# Tuning a minibinder against a prolyl 4-hydroxylase domain protein

The target is a prolyl 4-hydroxylase alpha subunit Fe(2+) 2OG dioxygenase domain-containing protein from a marine metagenome.

Target sequence (possibly a single domain): MEEFNDLISCPTAHQVSYEIMHSGEMLYDLEQMTGISGLLPDPHLVGAGFSIFRDGSYLGPHYDFNWNDRLRLHRKLTSLLFITPGWKEEWGGHHELWTNSPDKDKNAKKAYSHVPLFNRFYIDENVKKGPYHAVSKVNCPDEVEGRCAIRFFYYISSSEYDPNDPPHKSIYTTNEYTHNKLYEEEYNKS

Starting minibinder: MKRKGKPVARRKKVGGELVIEVDFGVDEEEVIEKLKKSKDPSEKFKILKSLLEFLREAEIIDE

Predicted structure:
Amino acid sequence: MEEFNDLISCPTAHQVSYEIMHSGEMLYDLEQMTGISGLLPDPHLVGAGFSIFRDGSYLGPHYDFNWNDRLRLHRKLTSLLFITPGWKEEWGGHHELWTNSPDKDKNAKKAYSHVPLFNRFYIDENVKKGPYHAVSKVNCPDEVEGRCAIRFFYYISSSEYDPNDPPHKSIYTTNEYTHNKLYEEEYNKS
Amino acid sequence: MKRKGKPVARRKKVGGELVIEVDFGVDEEEVIEKLKKSKDPSEKFKILKSLLEFLREAEIIDE
Repeated sequence: MEEFNDLISCPTAHQVSYEIMHSGEMLYDLEQMTGISGLLPDPHLVGAGFSIFRDGSYLGPHYDFNWNDRLRLHRKLTSLLFITPGWKEEWGGHHELWTNSPDKDKNAKKAYSHVPLFNRFYIDENVKKGPYHAVSKVNCPDEVEGRCAIRFFYYISSSEYDPNDPPHKSIYTTNEYTHNKLYEEEYNKS
Repeated sequence: MKRKGKPVARRKKVGGELVIEVDFGVDEEEVIEKLKKSKDPSEKFKILKSLLEFLREAEIIDE
């Protein structure tokens, strides 16, 4: 538990994560697990990197950008590596998938919840106008700095973008969310 | 790094979306102890790198 801050604040650790997540070995492993070929990383780390949700933080249902203007590529996969040692289910910070935003659809439901356990790696596929996802409210002890993750996006090449899914920024449909400083910086880059 | 079990990649569809959860099968307490003993920040993140290398060994389970 006490070594948590060293892992987050280490510039060398950020570089190693970057080198791993961009590697041909990582791309191969992702392609084998997903059945999706032609995956490409983003060397500019748009919307990627280390994030922390501190005690009391949450992020309401939203979906992320679908197009990287600099690379001219479609976003296809999201990966999350959870790096807070000893995280417990009752501390919240769950990665949630929703059927819609509750602000837009009163019948919106949480369809999936993933506990951000240290020994977990999570991957999901980008879809048209989705996936709607959230971070549940964090309630961790004072000695725990927060729910930490390394987030990476992977892309596919396309000769044309889908005219029925035009390029868009991350779409927030709730007025009531809290996010950490690092997460806001990621959004401002997309 | 020691494992308690085989790494597992669970694949499922949630609302038509592919979702994969990977359990590396490691002893979390052992990993924490190794992180505490490391004085070198780059050594701490070599430990994390070794976790990701288990992806290749993961048994894929379709749910």

All structures and outcomes here were computed, and no affinity was measured.

## Round 1: A9M+V14I+V19L

Predicted binding after A9M+V14I+V19L deteriorated sharply from the baseline, the best design so far. On the binder's first two strands, Ala9 had touched target Met33, Val14 had met target Leu97, Ala111 and Tyr112, and Val19 had met Tyr112 and Tyr122. Larger side chains may have crowded these sites, but the variant had no reliable pose to inspect.

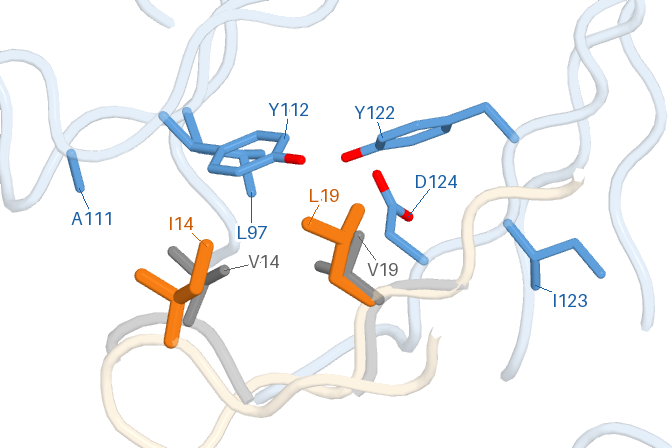
V19L and V14I near target Tyr112 and Tyr122, with old side chains gray, new ones orange and target residues blue. The close-ups each come from a single predicted structure, whose polar contacts are dashed; some don't hold up in repeat predictions, and the text doesn't count them.

## Round 2: R11A+E28L

R11A+E28L greatly weakened modelled binding. Binder Arg11, on the first strand, and Glu28, on the first helix, had hydrogen-bonded to the target backbone at Met33 and Gly86, respectively. Neither new side chain can do that, which may be why no convincing complex emerged.

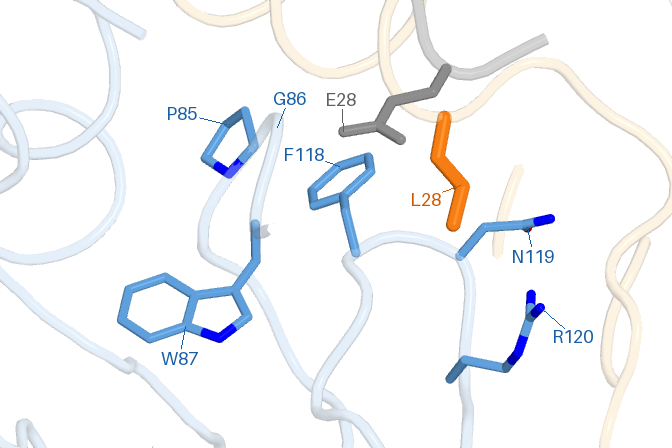
E28L near target Gly86 and Phe118, with the variant laid onto the earlier pose.

## Round 3: F45L+R56Q

F45L+R56Q likely favored complex formation, and the variant became the baseline. On the binder's second helix, Phe45 had touched target Ala13, whereas Leu45 reached Leu7 and Val16. Binder Arg56 had contacted target Tyr28 and formed a salt bridge with Asp29, but Gln56 only grazed Glu25 and Asp29. The salt bridge was apparently dispensable, and the smaller leucine may have fitted this hydrophobic patch better, though neither substitution was tested alone.

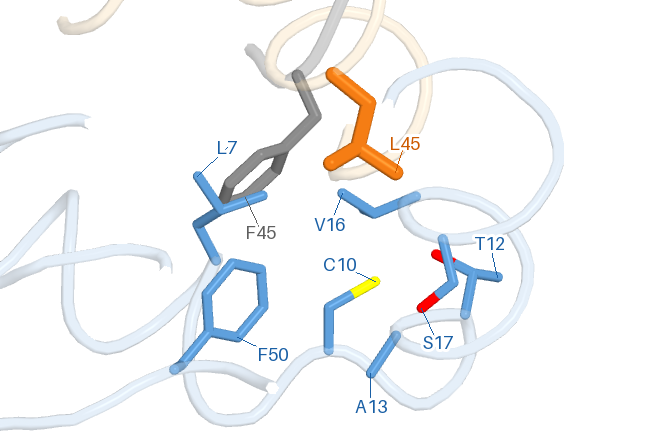
F45L near target Leu7, Ala13 and Val16.

## Round 4: I20A+D23N+E28H

The I20A+D23N+E28H variant's predicted affinity sank far below the baseline. On the binder's second strand, Ile20 had paired backbones with target Ile123 and nestled against Met33 and Thr34. Binder Asp23 and Glu28 had both formed salt bridges with target Arg120. Removing hydrophobic bulk and these negative charges together could explain the lack of a dependable pose.

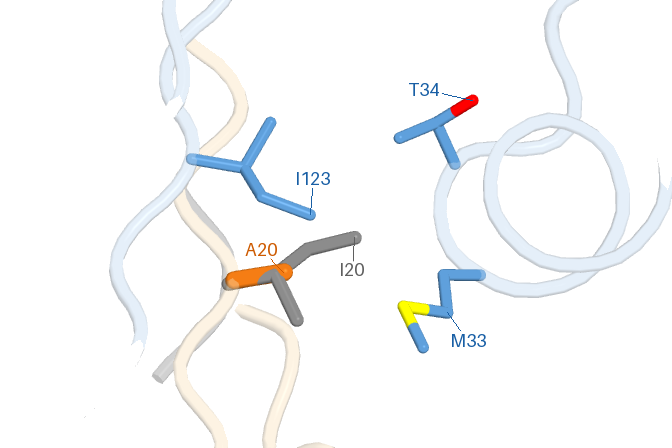
Binder I20A near target Met33, Thr34 and Ile123.

## Round 5: E17D+E21M+L55K

Computed binding after E17D+E21M+L55K deteriorated. On the binder's second strand, the shorter Asp17 kept target Val127 but lost Pro131. Met21 added contacts with target Arg120 and Tyr122 while giving up Glu21's hydrogen bond to Tyr112. On the second helix, Leu55 had rested against target Met26, Asp29, Met33 and Phe121, a mostly oily surface ill suited to a charge, and Lys55 found no lasting partner.

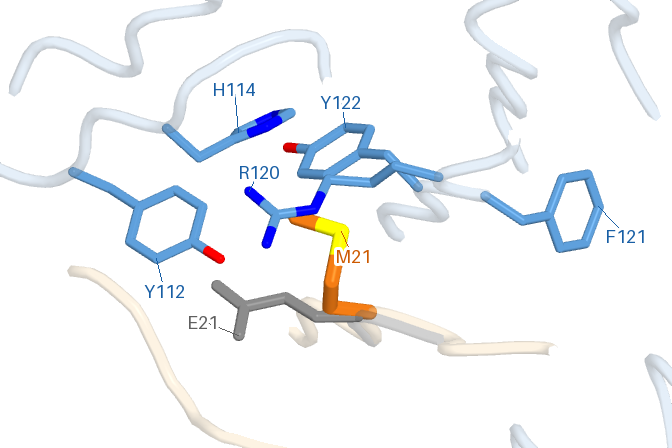
E21M near target Tyr112, His114, Arg120 and Tyr122.

## Round 6: E28R+L52I

E28R+L52I was predicted to weaken binding severely. Binder Arg28 gained a hydrogen bond to the backbone of target Phe118, but put a positive charge beside Arg120, formerly Glu28's salt-bridge partner. On the second helix, Ile52 kept Leu52's contacts with target Ile20 and Leu81 and added Ser17, but lost Met26 and Phe121. Repulsion, isoleucine's different branching or both may have been responsible.

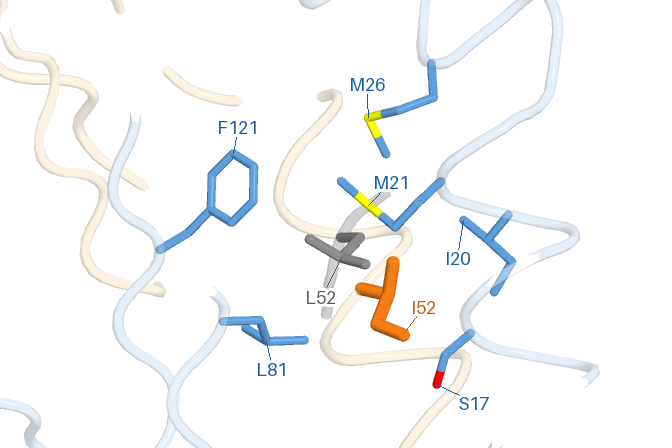
L52I near target Ile20, Met26, Leu81 and Phe121.

## Round 7: V22S+V26Y+K36N

V22S+V26Y+K36N likely disfavored complex formation by a wide margin. On the binder's second strand, Ser22 preserved the backbone pairing with target Phe121 but lost Val22's nonpolar contact with it. Loop position 26 still only brushed target Asn119, and position 36 on the first helix still met target Glu3, though without its positive charge. The lost Phe121 contact is one plausible cause.

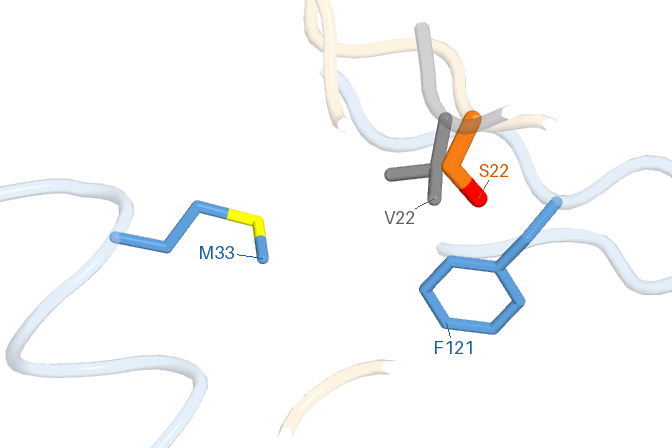
V22S near target Met33 and Phe121.

## Round 8: K49R+L52A

The K49R+L52A variant's expected affinity fell well below the baseline. Binder Arg49 touched target Ile20 just as Lys49 had. Binder Ala52 also kept target Ile20, but lost Met26, Leu81 and Phe121. An underfilled hydrophobic site beneath the second helix seems the likelier explanation.

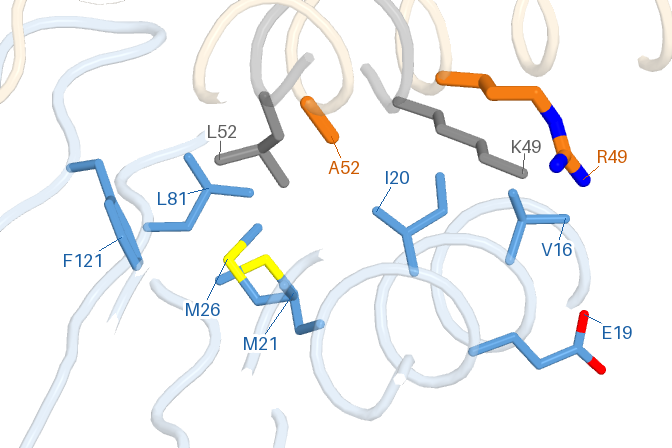
L52A and K49R near target Ile20, Met26, Leu81 and Phe121.

## Round 9: L35M+P41N

Predicted binding after L35M+P41N improved, and both substitutions were carried forward. On the binder's first helix, Met35 kept Leu35's contact with target Phe4 and traded Phe118 for Glu3 and Pro85. On the second, position 41 moved from target Cys10 to Leu7, and nearby Lys44 gained Phe4 and Leu7. Flexible methionine and the removal of a rigid proline may have let the helices settle against the target's N-terminal helix.

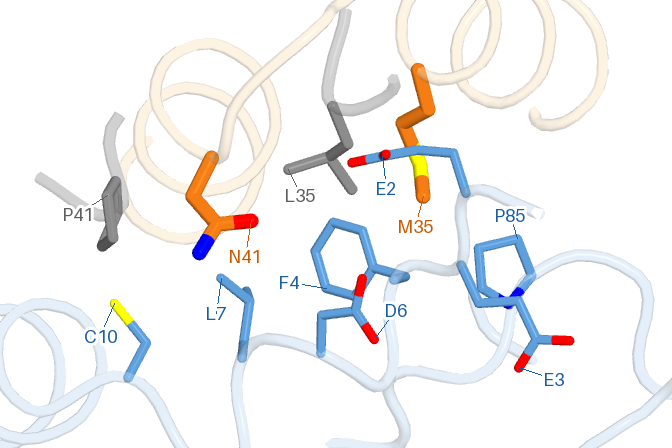
L35M and P41N near target Glu3, Phe4, Leu7 and Pro85.

## Round 10: A9L+K44Y

A9L+K44Y weakened modelled binding drastically, and the pose shifted. Binder Leu9 still met target Met33. Binder Lys44 had lain along target Phe4 and Leu7, hydrogen-bonded to the Glu3 backbone and formed a salt bridge with Asp6. Tyr44 lost all of this and merely skimmed target Ile83 and Phe118, suggesting that the acidic patch suited a long, positive side chain.

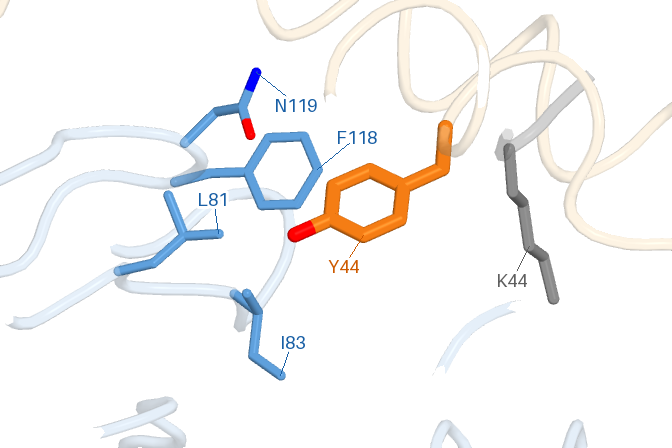
K44Y near target Ile83 and Phe118, with the old binder laid onto the new pose.

## Round 11: F24L+E28P

F24L+E28P likely disfavored complex formation. In the loop after the binder's second strand, Phe24 had contacted target Leu81, Asn119, Arg120 and Phe121, while Leu24 touched only Asn119. Pro28 lost Glu28's hydrogen bond to target Gly86 and its contact with Phe118, and binder Asp23's salt bridge to target Arg120 also disappeared. These contacts could not apportion the drop between the substitutions.

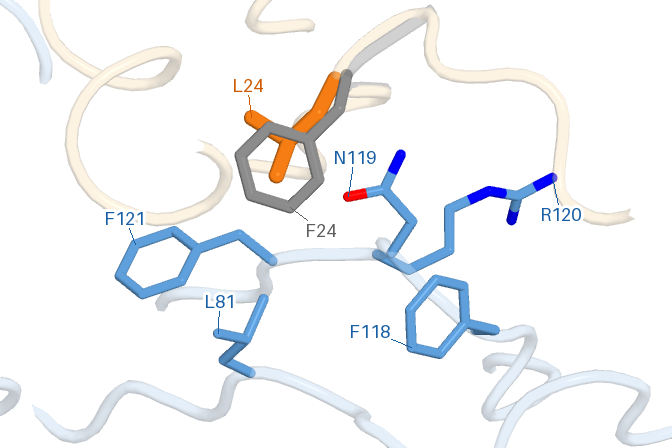
F24L near target Leu81, Asn119 and Phe121.

## Round 12: K12R+E17I+E30D

The K12R+E17I+E30D variant's computed affinity rose above the baseline, which it replaced. On the binder's first strand, Arg12 settled against target Tyr112, which Lys12 had only grazed. Ile17 kept target Val127 and Pro131 and added Glu125, while position 30 stayed out of steady contact. Binder Leu18 and Glu21 gained hydrogen bonds to target Glu125 and His114, respectively. Isoleucine plausibly suited its nonpolar neighbors and removed a negative charge near Glu125, but the credit belongs to the set.

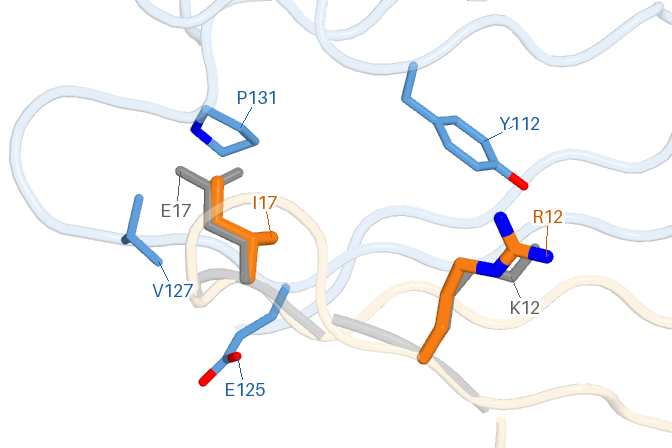
E17I and K12R near target Tyr112, Glu125, Val127 and Pro131.

## Round 13: K44E+L52E

Expected binding after K44E+L52E deteriorated steeply, and the pose moved. Binder Glu44 lost the salt bridge to target Asp6 and made no stable contact. Binder Leu52 had sat among target Ser17, Ile20, Met21, Leu81 and Phe152, whereas Glu52 met Ile20 and Met26 and lay close to the like-charged Glu25. Both new charges appeared mismatched to their surroundings.

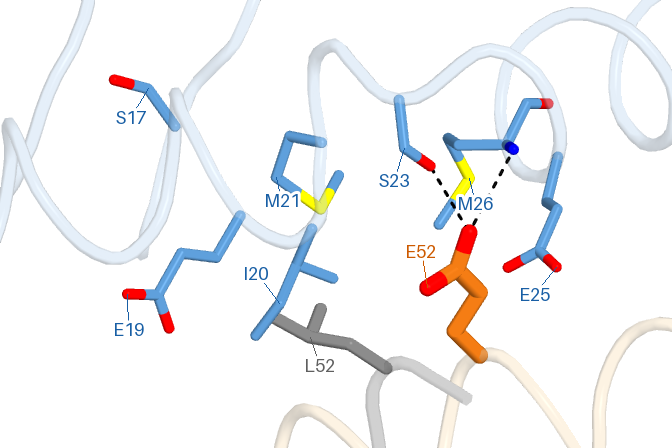
L52E near target Ile20, Glu25 and Met26.

## Round 14: E28W+E53M

E28W+E53M was predicted to weaken binding substantially. Binder Trp28 left Glu28's partners, target Gly86 and Phe118, for Ser17, Ile20, Met21, Leu81 and Asn119. Meanwhile binder Phe24 lost target Leu81 and Arg120, and position 53 lost its faint touch on target Ile20. The bulky ring's new contacts seemingly could not replace the arrangement around glutamate.

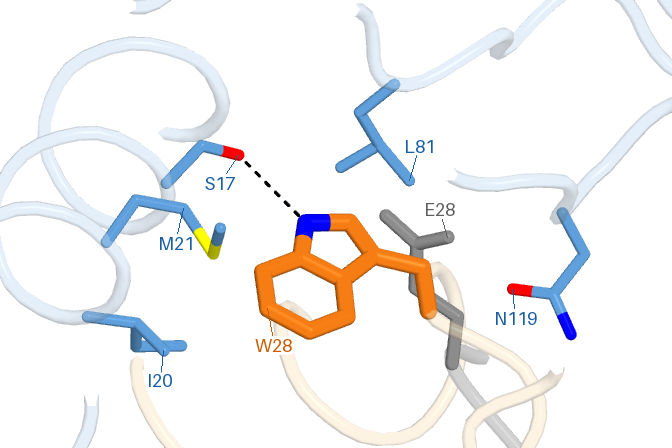
E28W near target Ser17, Ile20 and Leu81, with the old binder laid onto the new pose.

## Round 15: L18A+F24L+N41P

L18A+F24L+N41P likely left complex formation about unaffected, and the baseline stayed. Binder Ala18 lost target Thr34 but kept its backbone pairing with Glu125. Leu24 again touched only target Asn119, this time retaining their backbone hydrogen bonding, and the restored Pro41 lost target Leu7. Backbone pairing may thus matter more than bulk at positions 18 and 24. In hindsight, this points toward E28P in round 11 and L35M in round 9, without isolating either.

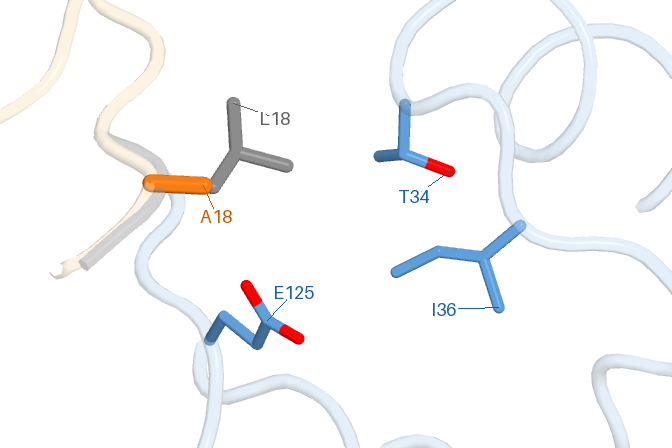
L18A near target Thr34 and Glu125.

## Round 16: V26Y+L48M

The V26Y+L48M variant's modelled affinity dropped far below the baseline. Binder Val26 had made a backbone hydrogen bond to target Asn119, but Tyr26 hardly reached it, and binder Phe24 lost its backbone pairing there too. On the second helix, Met48 gave up Leu48's contacts with target Leu7 and Ala13 and only brushed Ile20. Either a disturbed loop or a loosened helix could account for the result.

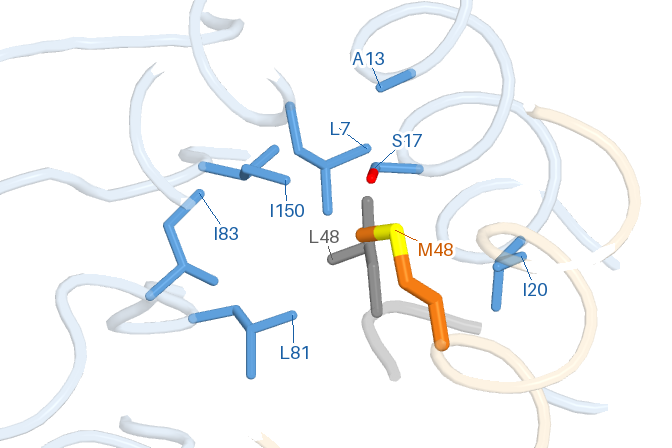
L48M near target Leu7, Ala13 and Ile20.

## Round 17: F24R+I60R

Predicted binding after F24R+I60R deteriorated heavily. Binder Arg24 hydrogen-bonded to target Asn119 but lost Leu81, Arg120, Phe121 and the backbone pairing. On the binder's third strand, position 60 exchanged its contact with target Met33 for a hydrogen bond to the Gln32 backbone. Since Leu24 had been tolerated in round 15, placing charges at nonpolar sites seems a better explanation than losing the ring.

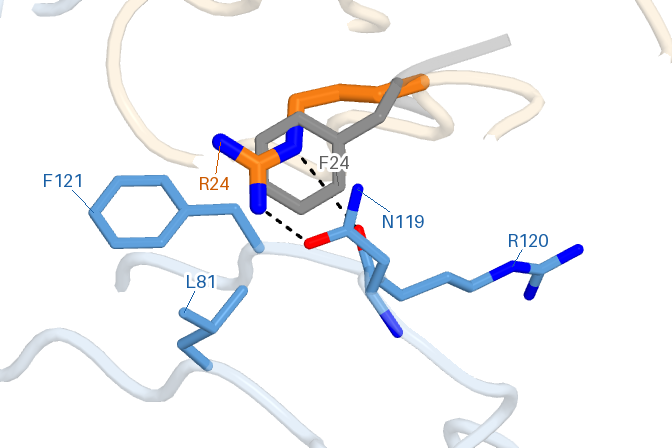
F24R near target Leu81, Asn119, Arg120 and Phe121.

## What this target wants

The best design came from round 12 and combined K12R+E17I+E30D+L35M+P41N+F45L+R56Q. It had a confidently modelled interface and was predicted to bind far better than the starting design.

Final minibinder: MKRKGKPVARRRKVGGILVIEVDFGVDEEDVIEKMKKSKDNSEKLKILKSLLEFLQEAEIIDE

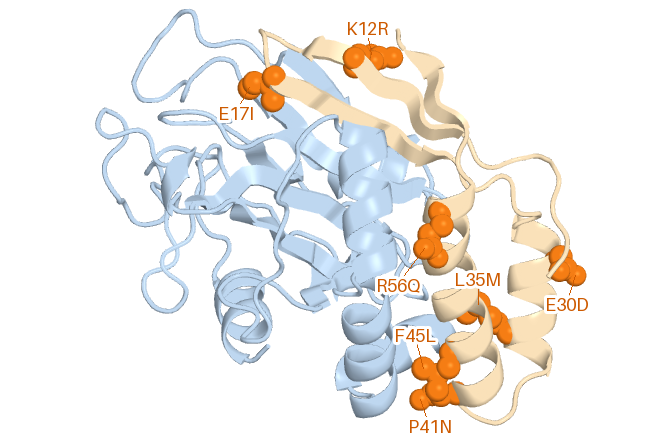
The final complex, with the target pale blue, the binder pale orange and side chains that differ from the start as orange spheres.

Substitutions always came in groups, so preferences at single positions are inferences. The predictions favor a binder strand whose positions 18, 20, 22 and 24 pair backbones with target Glu125, Ile123, Phe121 and Asn119. Binder Ile17, Ile20 and Val22 add hydrophobic contact, and Arg12 lies against target Tyr112, while smaller nonpolar residues appear acceptable at 18 and 24.

On the binder's helices, the predictions favor methionine at 35 and leucines at 45, 48, 52 and 55, covering the nonpolar surface around target Phe4, Leu7, Ile20, Met21, Leu81 and Phe121. They also favor keeping well-matched polar partners: binder Lys44 with target Asp6, Asp23 with Arg120, Glu21 with Tyr112 and His114, and Glu28 with the Gly86 backbone.

The changes to avoid, by these predictions, are replacing binder Glu28, Lys44 or Leu52, enlarging Ala9 or Val26, and putting charges at the nonpolar positions 24, 52, 55 and 60.